# Mutating a nanobody against bacterial holo-[acyl-carrier-protein] synthase

The target is bacterial holo-[acyl-carrier-protein] synthase.

Target sequence: MVRGSGIDIVEIKKLDRAVKRWGDVFLKRVYTAKELAYSRSKRHPLQHLAARFAAKEAIFKALGNSPKLNFRDIEIINDVNGRPFCRIKNRKTSIALSLSHTDHYAVASAIL

Starting nanobody, numbered sequentially along its chain: EVQLVESGGGLVQAGGSLRLSCVASGIGANLFYMAWYRQPPGNERDWVATITPFSTSYADSVKGRFTVSRDNAKNTLYLQMNSLEPEDTATYYCWDRSRMIWGQGTLVTVSS

Predicted complex (target, then binder):
């Protein structure tokens, strides 16, 4: 069993600038269709997008920065109770995931 | 089709500095999420540094000595390497995580 941890923080204003500059080119290369649909259904979509970006980064770090995973290979999903978890392409690793945000920042932690 | 080309490698004495460049070219070229990896002779590629629109991060072995930066107008990624040590000898590669593509590499040799 591999043990690892990762944490990441995202400034929502900087994410907003990236979305405004590159639009769907940026969004579709980072997020899955399910992640985009979920975030767009929320009152504050940028907060949810930022949290998902932070989560993907935290997970990437926890997995040792392997160059074999792109952004969409790490999909963030919420269960029926709103609890976040992840699916990672070609891996069945259980990861403890916690997300939080303010109006300005989103943060994620990932523990293997 | 996007291509990455590294340059700026060479022979340098321990304690010296080098600045590596990675130029992205091709239709749709952009530098959303870029990383530097290095491959010491006879070894696997090791992660060095990552730059995103939001943050930078570094391997512990290079913190305080290396700085990654980006010039989006020139589609160029940089790695400023200071206080070089013989253990920094490697072929340095830039990597685009969202496209899963590598540059061809540039050799850095640090002599004592």
């Amino acid at each position: 069993m591999v043990r690892g941890s990762g944490i990441d923080i995202v400034e929502i204003k900087k994410l907003d600038r990236a979305v405004k500059r590159w639009g769907d080119v940026f969004l579709k290369r980072v997020y899955t269709a399910k992640e985009l649909a979920y975030s767009r259904s929320k009152r504050h979509p940028l907060q949810h997008l930022a949290a998902r970006f932070a989560a993907k980064e935290a997970i990437f770090k926890a997995l040792g920065n392997s160059p074999k995973l792109n952004f969409r290979d790490i999909e963030i999903i919420n269960d029926v109770n709103g609890r976040p978890f992840c699916r990672i392409k070609n891996r069945k690793t259980s990861i403890a995931l916690s997300l939080s945000h303010t109006d300005h920042y989103a943060v994620a932690s990932a523990i293997l | 089709e996007v291509q990455l080309v590294e340059s700026g490698g060479g022979l340098v004495q321990a304690g010296g500095s080098l600045r590596l460049s990675c130029v992205a070219s091709g239709i749709g070229a952009n530098l959303f999420y870029m990383a530097w990896y290095r491959q010491p002779p006879g070894n696997e590629r090791d992660w060095v540094a990552t730059i995103t629109p939001f943050s930078t991060s570094y391997a512990d072995s290079v913190k305080g000595r290396f700085t990654v930066s980006r010039d989006n107008a020139k589609n160029t990624l940089y790695l400023q390497m200071n206080s070089l040590e013989p253990e920094d000898t490697a072929t340095y590669y830039c990597w685009d995580r969202s496209r899963m593509i590598w540059g061809q590499g540039t050799l850095v040799t640090v002599s004592s």

The structures here are computed, so every effect on binding is a prediction rather than a measurement.

## 1. Asn30Ser, Arg97Ile and Ser98Met

The first candidate combines Asn30Ser in CDR1 with Arg97Ile and Ser98Met in CDR3, and predicted affinity falls sharply. In the starting design, binder Asn30 hydrogen-bonds to target Arg29, and binder Ser98 rests against the same arginine. Binder Arg97 forms a salt bridge with target Glu57 while lying against target Phe60 and Phe71.

Isoleucine cannot supply that charge, but the candidate has no reliable modelled placement, and the mutations cannot be judged separately here. The starting design remains the baseline, the best design so far, from which the next candidate is made.

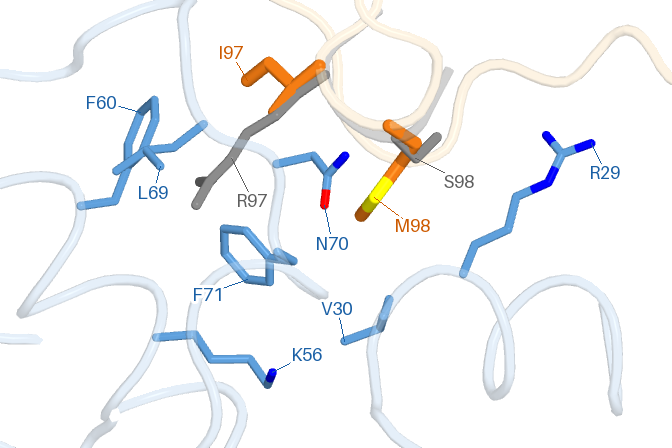
Binder Arg97Ile and Ser98Met near target Arg29, Phe60 and Phe71, with old side chains in gray, new ones in orange and target residues in blue. Throughout, dashed lines are the polar contacts of just the one model drawn; the description keeps to bonds found in a majority of the models.

## 2. Tyr33Lys

Tyr33Lys, in CDR1, is expected to reduce affinity. The tyrosine sits against target Phe53 and Phe71, whereas lysine keeps only Phe71 of that pair and forms a salt bridge with target Glu57. Meanwhile, binder Arg97 loses its own bridge to Glu57 and hydrogen-bonds to the backbone of target Ser66.

The new charge pair thus replaces an existing one, probably with little gain to offset putting a charge beside aromatic rings. The baseline keeps Tyr33.

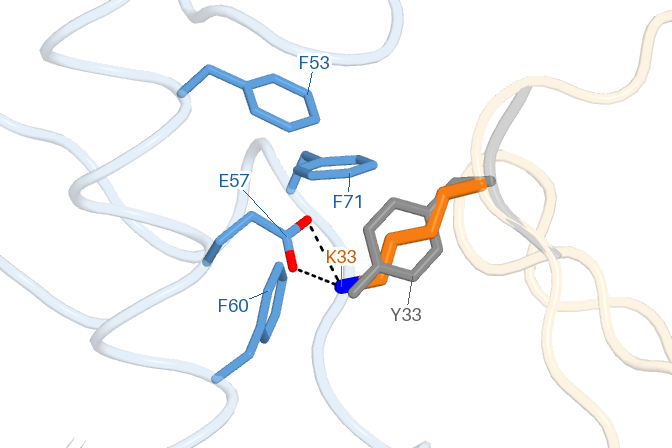
Binder Tyr33Lys beside target Phe53, Glu57, Phe60 and Phe71.

## 3. Phe32Ile

With Phe32Ile in CDR1, predicted affinity is essentially unchanged. The phenylalanine touches target Trp22, Val25, Phe26 and Arg29, while the smaller isoleucine reaches only Trp22. The hydrogen bond from binder Asn30 to target Arg29 also disappears. These losses carry no evident cost, which the contacts alone do not explain, and the baseline stays as it is.

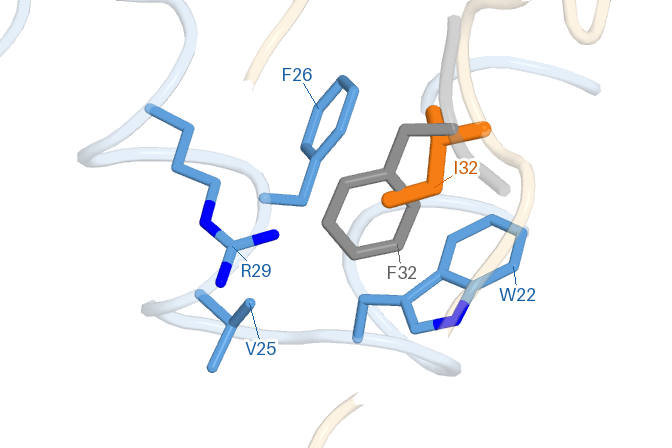
Binder Phe32Ile with target Trp22, Val25, Phe26 and Arg29.

## 4. Met100Trp

This candidate carries Met100Trp in CDR3, and the modelled interface deteriorates. Methionine lies along the target loop at Lys68, Leu69 and Asn70, where its flexible chain can follow the surface. A broad, rigid indole may fit less easily, although the candidate's position is too uncertain to show a clash. Met100 is retained.

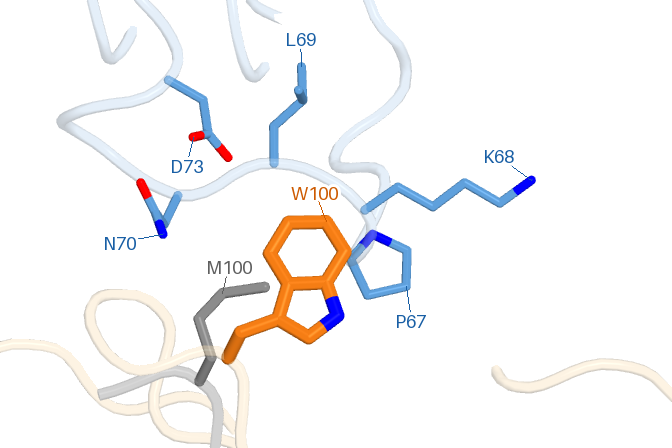
Binder Met100Trp near target Pro67, Lys68, Leu69 and Asn70.

## 5. Phe54Asn, Arg97Tyr and Ser98Ile

Together, Phe54Asn in CDR2 and Arg97Tyr and Ser98Ile in CDR3 are expected to reduce affinity greatly. Binder Phe54 occupies a largely hydrophobic patch formed by target Val10, Lys14, Leu15, Phe26 and Phe53, which a small, polar asparagine would probably cover poorly. The other mutations remove the charge facing target Glu57 and add bulk beside target Arg29. No dependable complex emerges to show which matters most, and all are set aside.

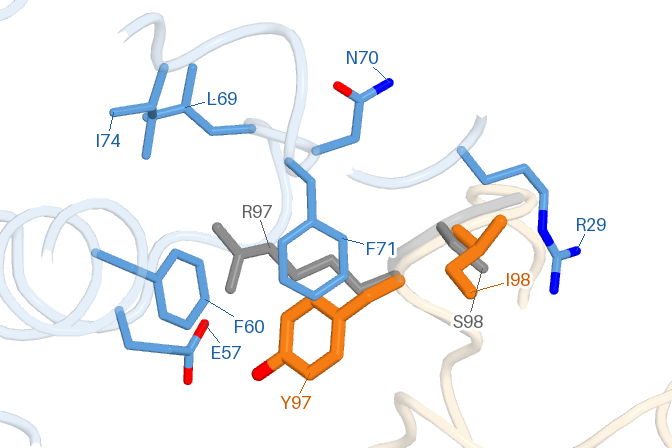
Binder Arg97Tyr and Ser98Ile, overlaid on the baseline's pose, near target Arg29, Glu57, Phe60 and Phe71.

## 6. Ser98Arg

Ser98Arg alone makes predicted affinity fall steeply. The small serine fits against target Arg29, which already has the positive charge of binder Arg99 nearby. Another arginine plausibly adds both crowding and repulsion, though there is no trustworthy bound arrangement to confirm this. The mutation is dropped.

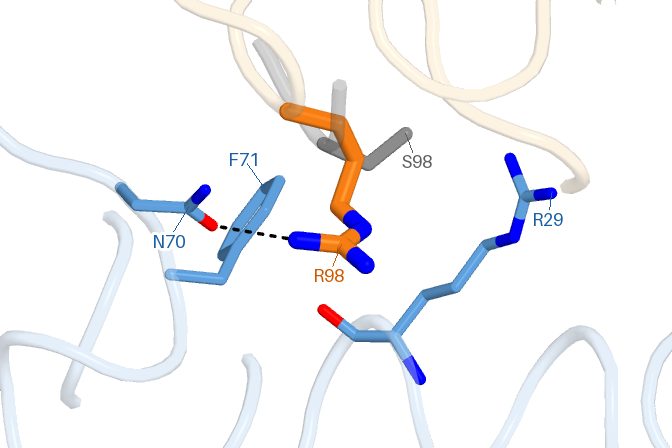
Binder Ser98Arg beside target Arg29, Asn70 and Phe71.

## 7. Arg97Ile

When Arg97Ile is tested by itself, the modelled interface deteriorates severely. Arginine offers a long chain to target Phe60 and Phe71 and a charged tip to target Glu57. Isoleucine has neither the reach nor the charge, a likely reason why the nanobody cannot be placed with confidence.

This mutation could therefore account for the first candidate's result, although that does not show its companions there to be harmless. Arg97 stays.

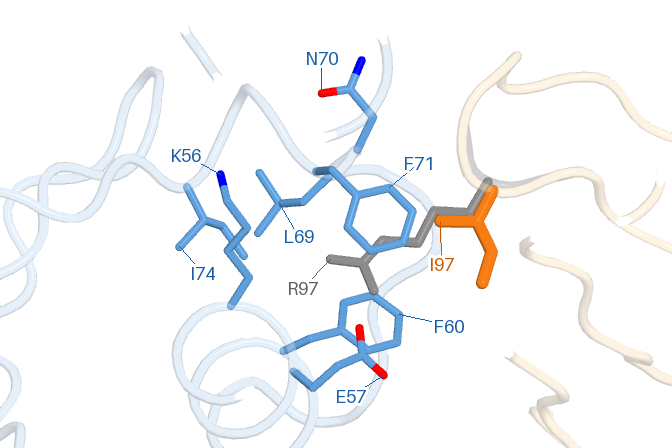
Binder Arg97Ile, superimposed on the baseline's pose, among target Glu57, Phe60, Leu69 and Phe71.

## 8. Asn30Gly, Phe32Leu and Arg97Val

With Asn30Gly, Phe32Leu and Arg97Val combined, predicted affinity falls. In CDR1, Gly30 still hydrogen-bonds to target Arg29, using its backbone, and Leu32 keeps target Trp22, Val25 and Arg29 while giving up Phe26. In CDR3, Val97 only grazes target Leu69, Asn70 and Phe71.

The lost salt bridge to target Glu57 and lost packing against Phe60 seem the likeliest causes. The contacts do not reveal why the penalty is milder than for Arg97Ile. The baseline is unchanged.

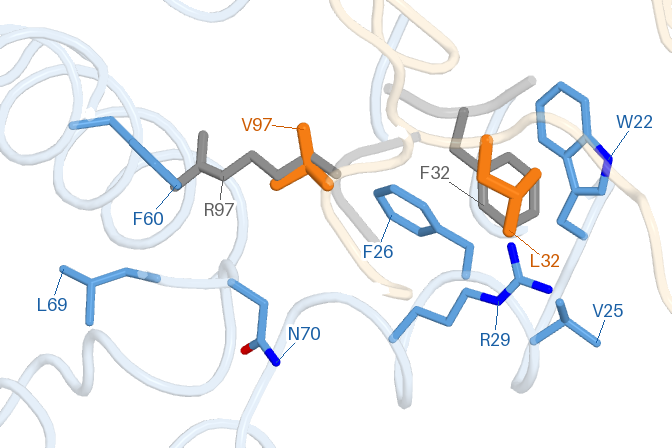
Binder Phe32Leu and Arg97Val with target Trp22, Phe26, Arg29, Phe60 and Leu69.

## 9. Arg97Pro

Arg97Pro is expected to reduce affinity by a wide margin. Proline cannot pair with target Glu57, and its compact ring is unlikely to span target Phe60 and Phe71 as arginine does. It also restricts the backbone and might reshape CDR3, but the modelled complex is too uncertain to tell. The candidate is discarded.

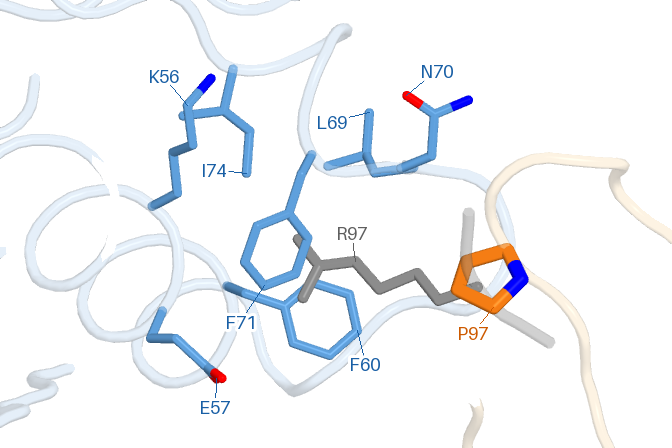
Binder Arg97Pro near target Lys56, Glu57, Phe60 and Phe71.

## 10. Phe32Gln

Phe32Gln leaves predicted affinity about level. Like isoleucine before it, glutamine touches target Trp22 and lets go of Val25, Phe26 and Arg29. Since a polar and an aliphatic replacement behave alike, the aromatic ring at binder position 32 appears dispensable. With nothing gained, the baseline keeps Phe32.

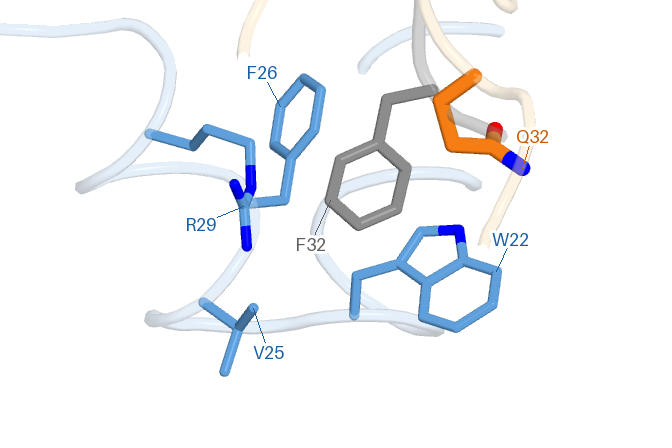
Binder Phe32Gln beside target Trp22, Val25, Phe26 and Arg29.

## 11. Asn30Asp

The next candidate introduces Asn30Asp in CDR1, and predicted affinity rises. Aspartate is nearly the same shape as asparagine but negatively charged, so the hydrogen bond to target Arg29 becomes a salt bridge. Binder Tyr33 also gains contact with that arginine, and binder Pro53 meets target Trp22.

Complementing a charge without adding bulk probably explains the gain, perhaps helped by the neighbouring packing. Asp30 is carried into the new baseline.

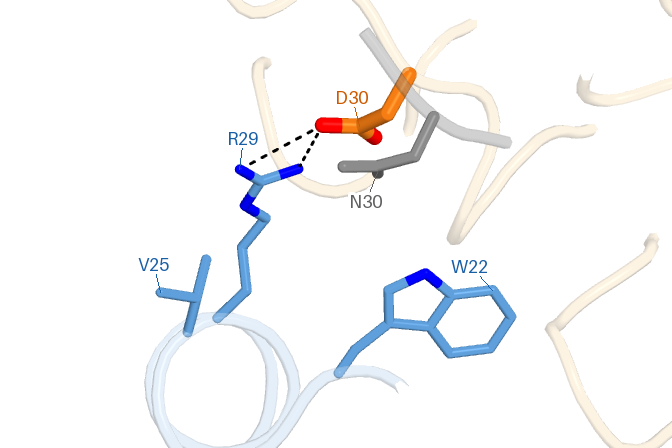
Binder Asn30Asp with target Trp22, Val25 and Arg29.

## 12. Phe54Leu

Adding Phe54Leu in CDR2 makes little difference to predicted affinity. Leucine holds on to target Lys14, Leu15 and Phe53 but no longer reaches Val10 or Phe26. A smaller hydrophobic side chain seems sufficient for this patch, even without an aromatic ring. It offers no clear advantage here, so the baseline stands.

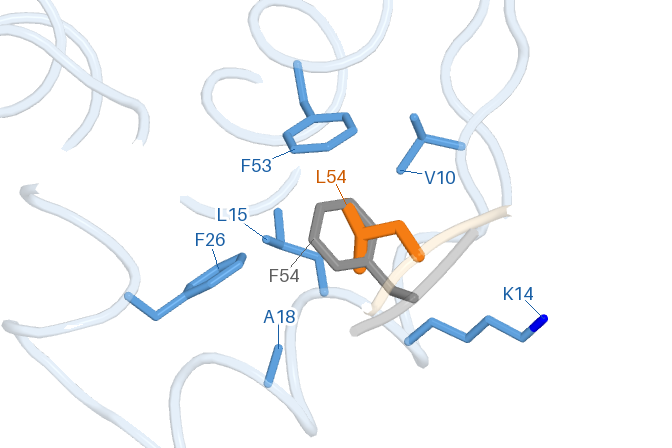
Binder Phe54Leu among target Val10, Lys14, Leu15, Phe26 and Phe53.

## 13. Tyr33Val, Arg97Tyr and Arg99Trp

Tyr33Val, Arg97Tyr and Arg99Trp arrive together, and predicted affinity holds roughly steady. In the current baseline, binder Tyr33 hydrogen-bonds to the backbone of target Phe26 and touches target Phe26, Arg29, Val30 and Phe71. Valine keeps only Phe71. Binder Tyr97 preserves the packing against target Phe60 and Phe71 but loses the salt bridge.

In return, binder Ser55 hydrogen-bonds to target Glu57, binder Phe54 reaches target Ala18, and binder Trp99 replaces a like charge beside target Arg29 with a packing contact. Gains may be cancelling losses, so this does not establish that Arg97Tyr is tolerated alone. None of the mutations is adopted.

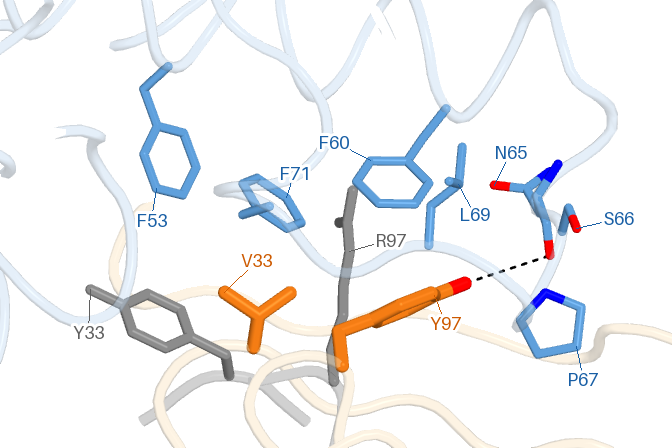
Binder Arg97Tyr and Tyr33Val near target Phe53, Phe60, Pro67 and Phe71.

## 14. Arg97Phe

With Arg97Phe, the modelled interface deteriorates sharply. Phenylalanine meets target Phe60 but loses both Phe71 and the salt bridge to Glu57. The effect extends to CDR1, where binder Phe32 parts from target Phe26 and binder Tyr33 from target Arg29. An aromatic ring alone seems a poor substitute for arginine, and this candidate lacks the accompanying changes that may have supported Tyr97. The baseline keeps its arginine.

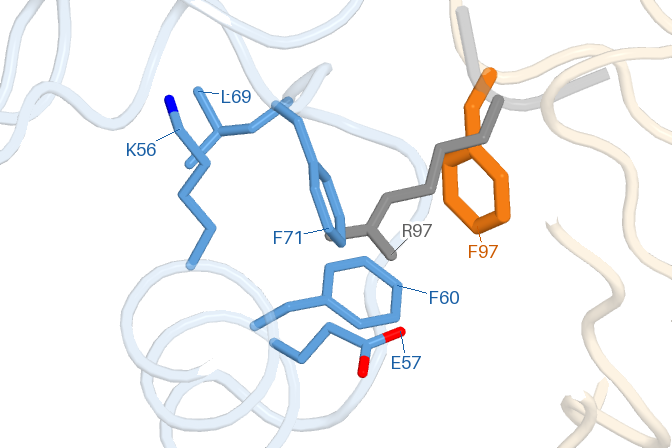
Binder Arg97Phe beside target Glu57, Phe60, Leu69 and Phe71.

## 15. Phe32Leu, Phe54Glu and Trp95Glu

Combining Phe32Leu, Phe54Glu and Trp95Glu, one in each CDR, causes a large fall in predicted affinity. In the baseline, binder Phe32 touches target Trp22 and Phe26, binder Phe54 covers the patch around target Leu15 and Phe53, and binder Trp95 rests on target Pro67.

Burying a carboxylate against nonpolar surface is costly, and position 32 has tolerated change, so the glutamates are the likelier cause. This remains an inference, since neither is tested alone and no reliable binding geometry is found. The baseline does not move.

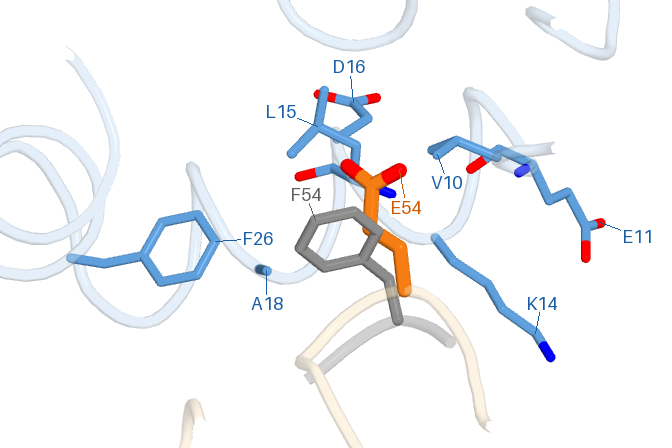
Binder Phe54Glu, laid over the baseline's pose, near target Val10, Lys14, Leu15 and Phe26.

## 16. Phe32Leu, Phe54Leu and Ser98Thr

Combining Phe32Leu, Phe54Leu and Ser98Thr is expected to enhance affinity. Binder Leu32 keeps target Trp22 but loses Phe26, while binder Leu54 this time touches the same residues as the phenylalanine it replaces. Binder Ser98 merely rests against target Arg29, whereas threonine also hydrogen-bonds to it, touches target Phe71 and makes a backbone hydrogen bond to target Asn70.

Threonine retains a hydroxyl and adds just a methyl group, which may suit a site between a charged residue and an aromatic one. It is not tested alone, however, so the credit belongs to the combination. All three mutations enter the baseline.

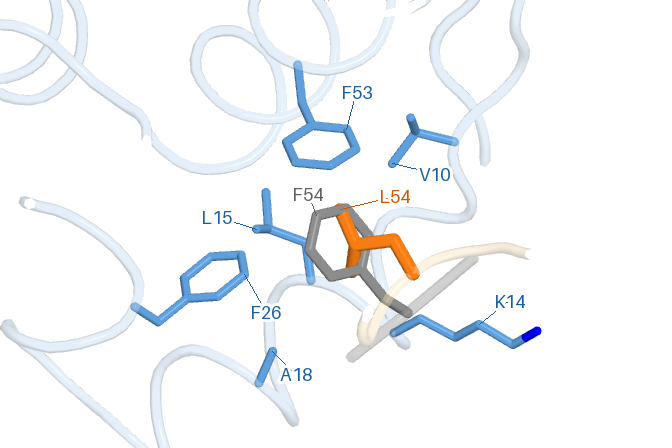
Binder Phe54Leu with target Val10, Lys14, Leu15, Ala18, Phe26 and Phe53.

## 17. Tyr33Ala

Tyr33Ala trims a CDR1 side chain to a methyl group, and the modelled interface improves. The tyrosine hydrogen-bonds to the backbone of target Phe26 and lies against target Phe26, Arg29, Val30, Phe53 and Phe71. Alanine retains only Phe71, and binder Thr98 also loses its backbone hydrogen bond to target Asn70.

Nearby, however, binder Asp30 gains contact with target Trp22, and binder Leu32 with target Val25 and Phe26. Removing the ring without introducing a charge may let CDR1 settle more comfortably against this helix. Ala33 is carried forward.

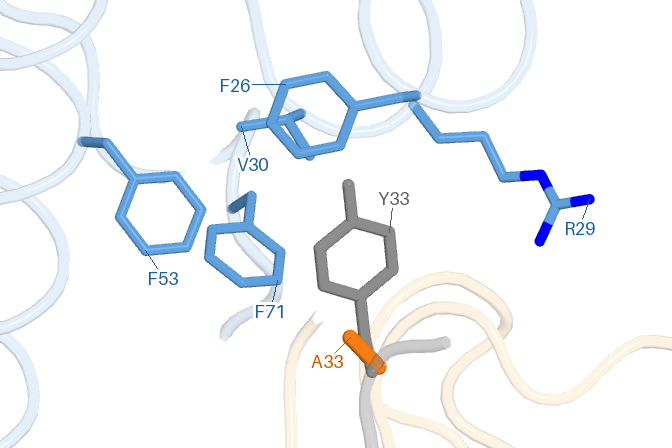
Binder Tyr33Ala among target Phe26, Arg29, Val30, Phe53 and Phe71.

## The final design

The best design overall is candidate 17, which carries Asn30Asp, Phe32Leu, Tyr33Ala, Phe54Leu and Ser98Thr. Its interface is modelled with confidence, and its predicted affinity is far above that of the starting nanobody.

Final sequence: EVQLVESGGGLVQAGGSLRLSCVASGIGADLLAMAWYRQPPGNERDWVATITPLSTSYADSVKGRFTVSRDNAKNTLYLQMNSLEPEDTATYYCWDRTRMIWGQGTLVTVSS

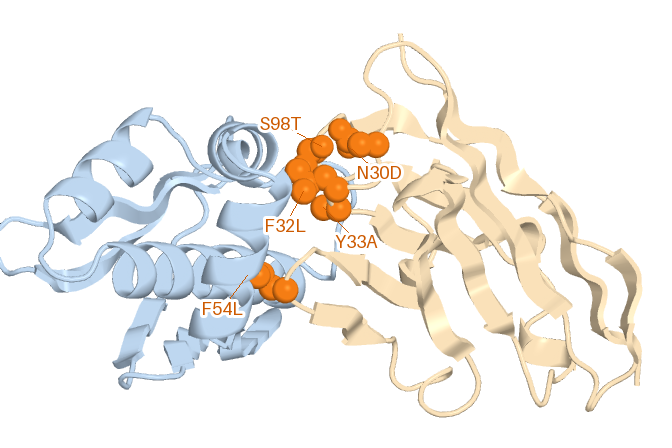
The whole final complex, with the target in pale blue, the binder in pale orange and side chains that differ from the start as orange spheres.

## What this target wants from a binder

The predictions favor arginine at binder position 97, where it pairs with target Glu57 and lies against Phe60 and Phe71. Every lone replacement is strongly disfavored, and tyrosine breaks even only in one combination. Around target Arg29, they favor a short acidic side chain at binder position 30 and a small hydroxyl-bearing one at 98.

Elsewhere, modest hydrophobic side chains appear sufficient: binder Leu54 for the patch around target Leu15 and Phe53, and binder Ala33 beside target Phe71. Binder position 32, facing target Trp22, is permissive and accepts leucine. The best model also preserves the contacts of binder Tyr37, Trp47, Trp95, Met100 and Trp102 with the target loop from Asn65 to Asn70, although only Met100 is tested individually.

The predictions argue against arginine at binder position 98, lysine at 33 and tryptophan at 100. Polar or acidic residues at 54 and glutamate at 95 also look unfavorable, with less certainty because they appear only alongside other mutations.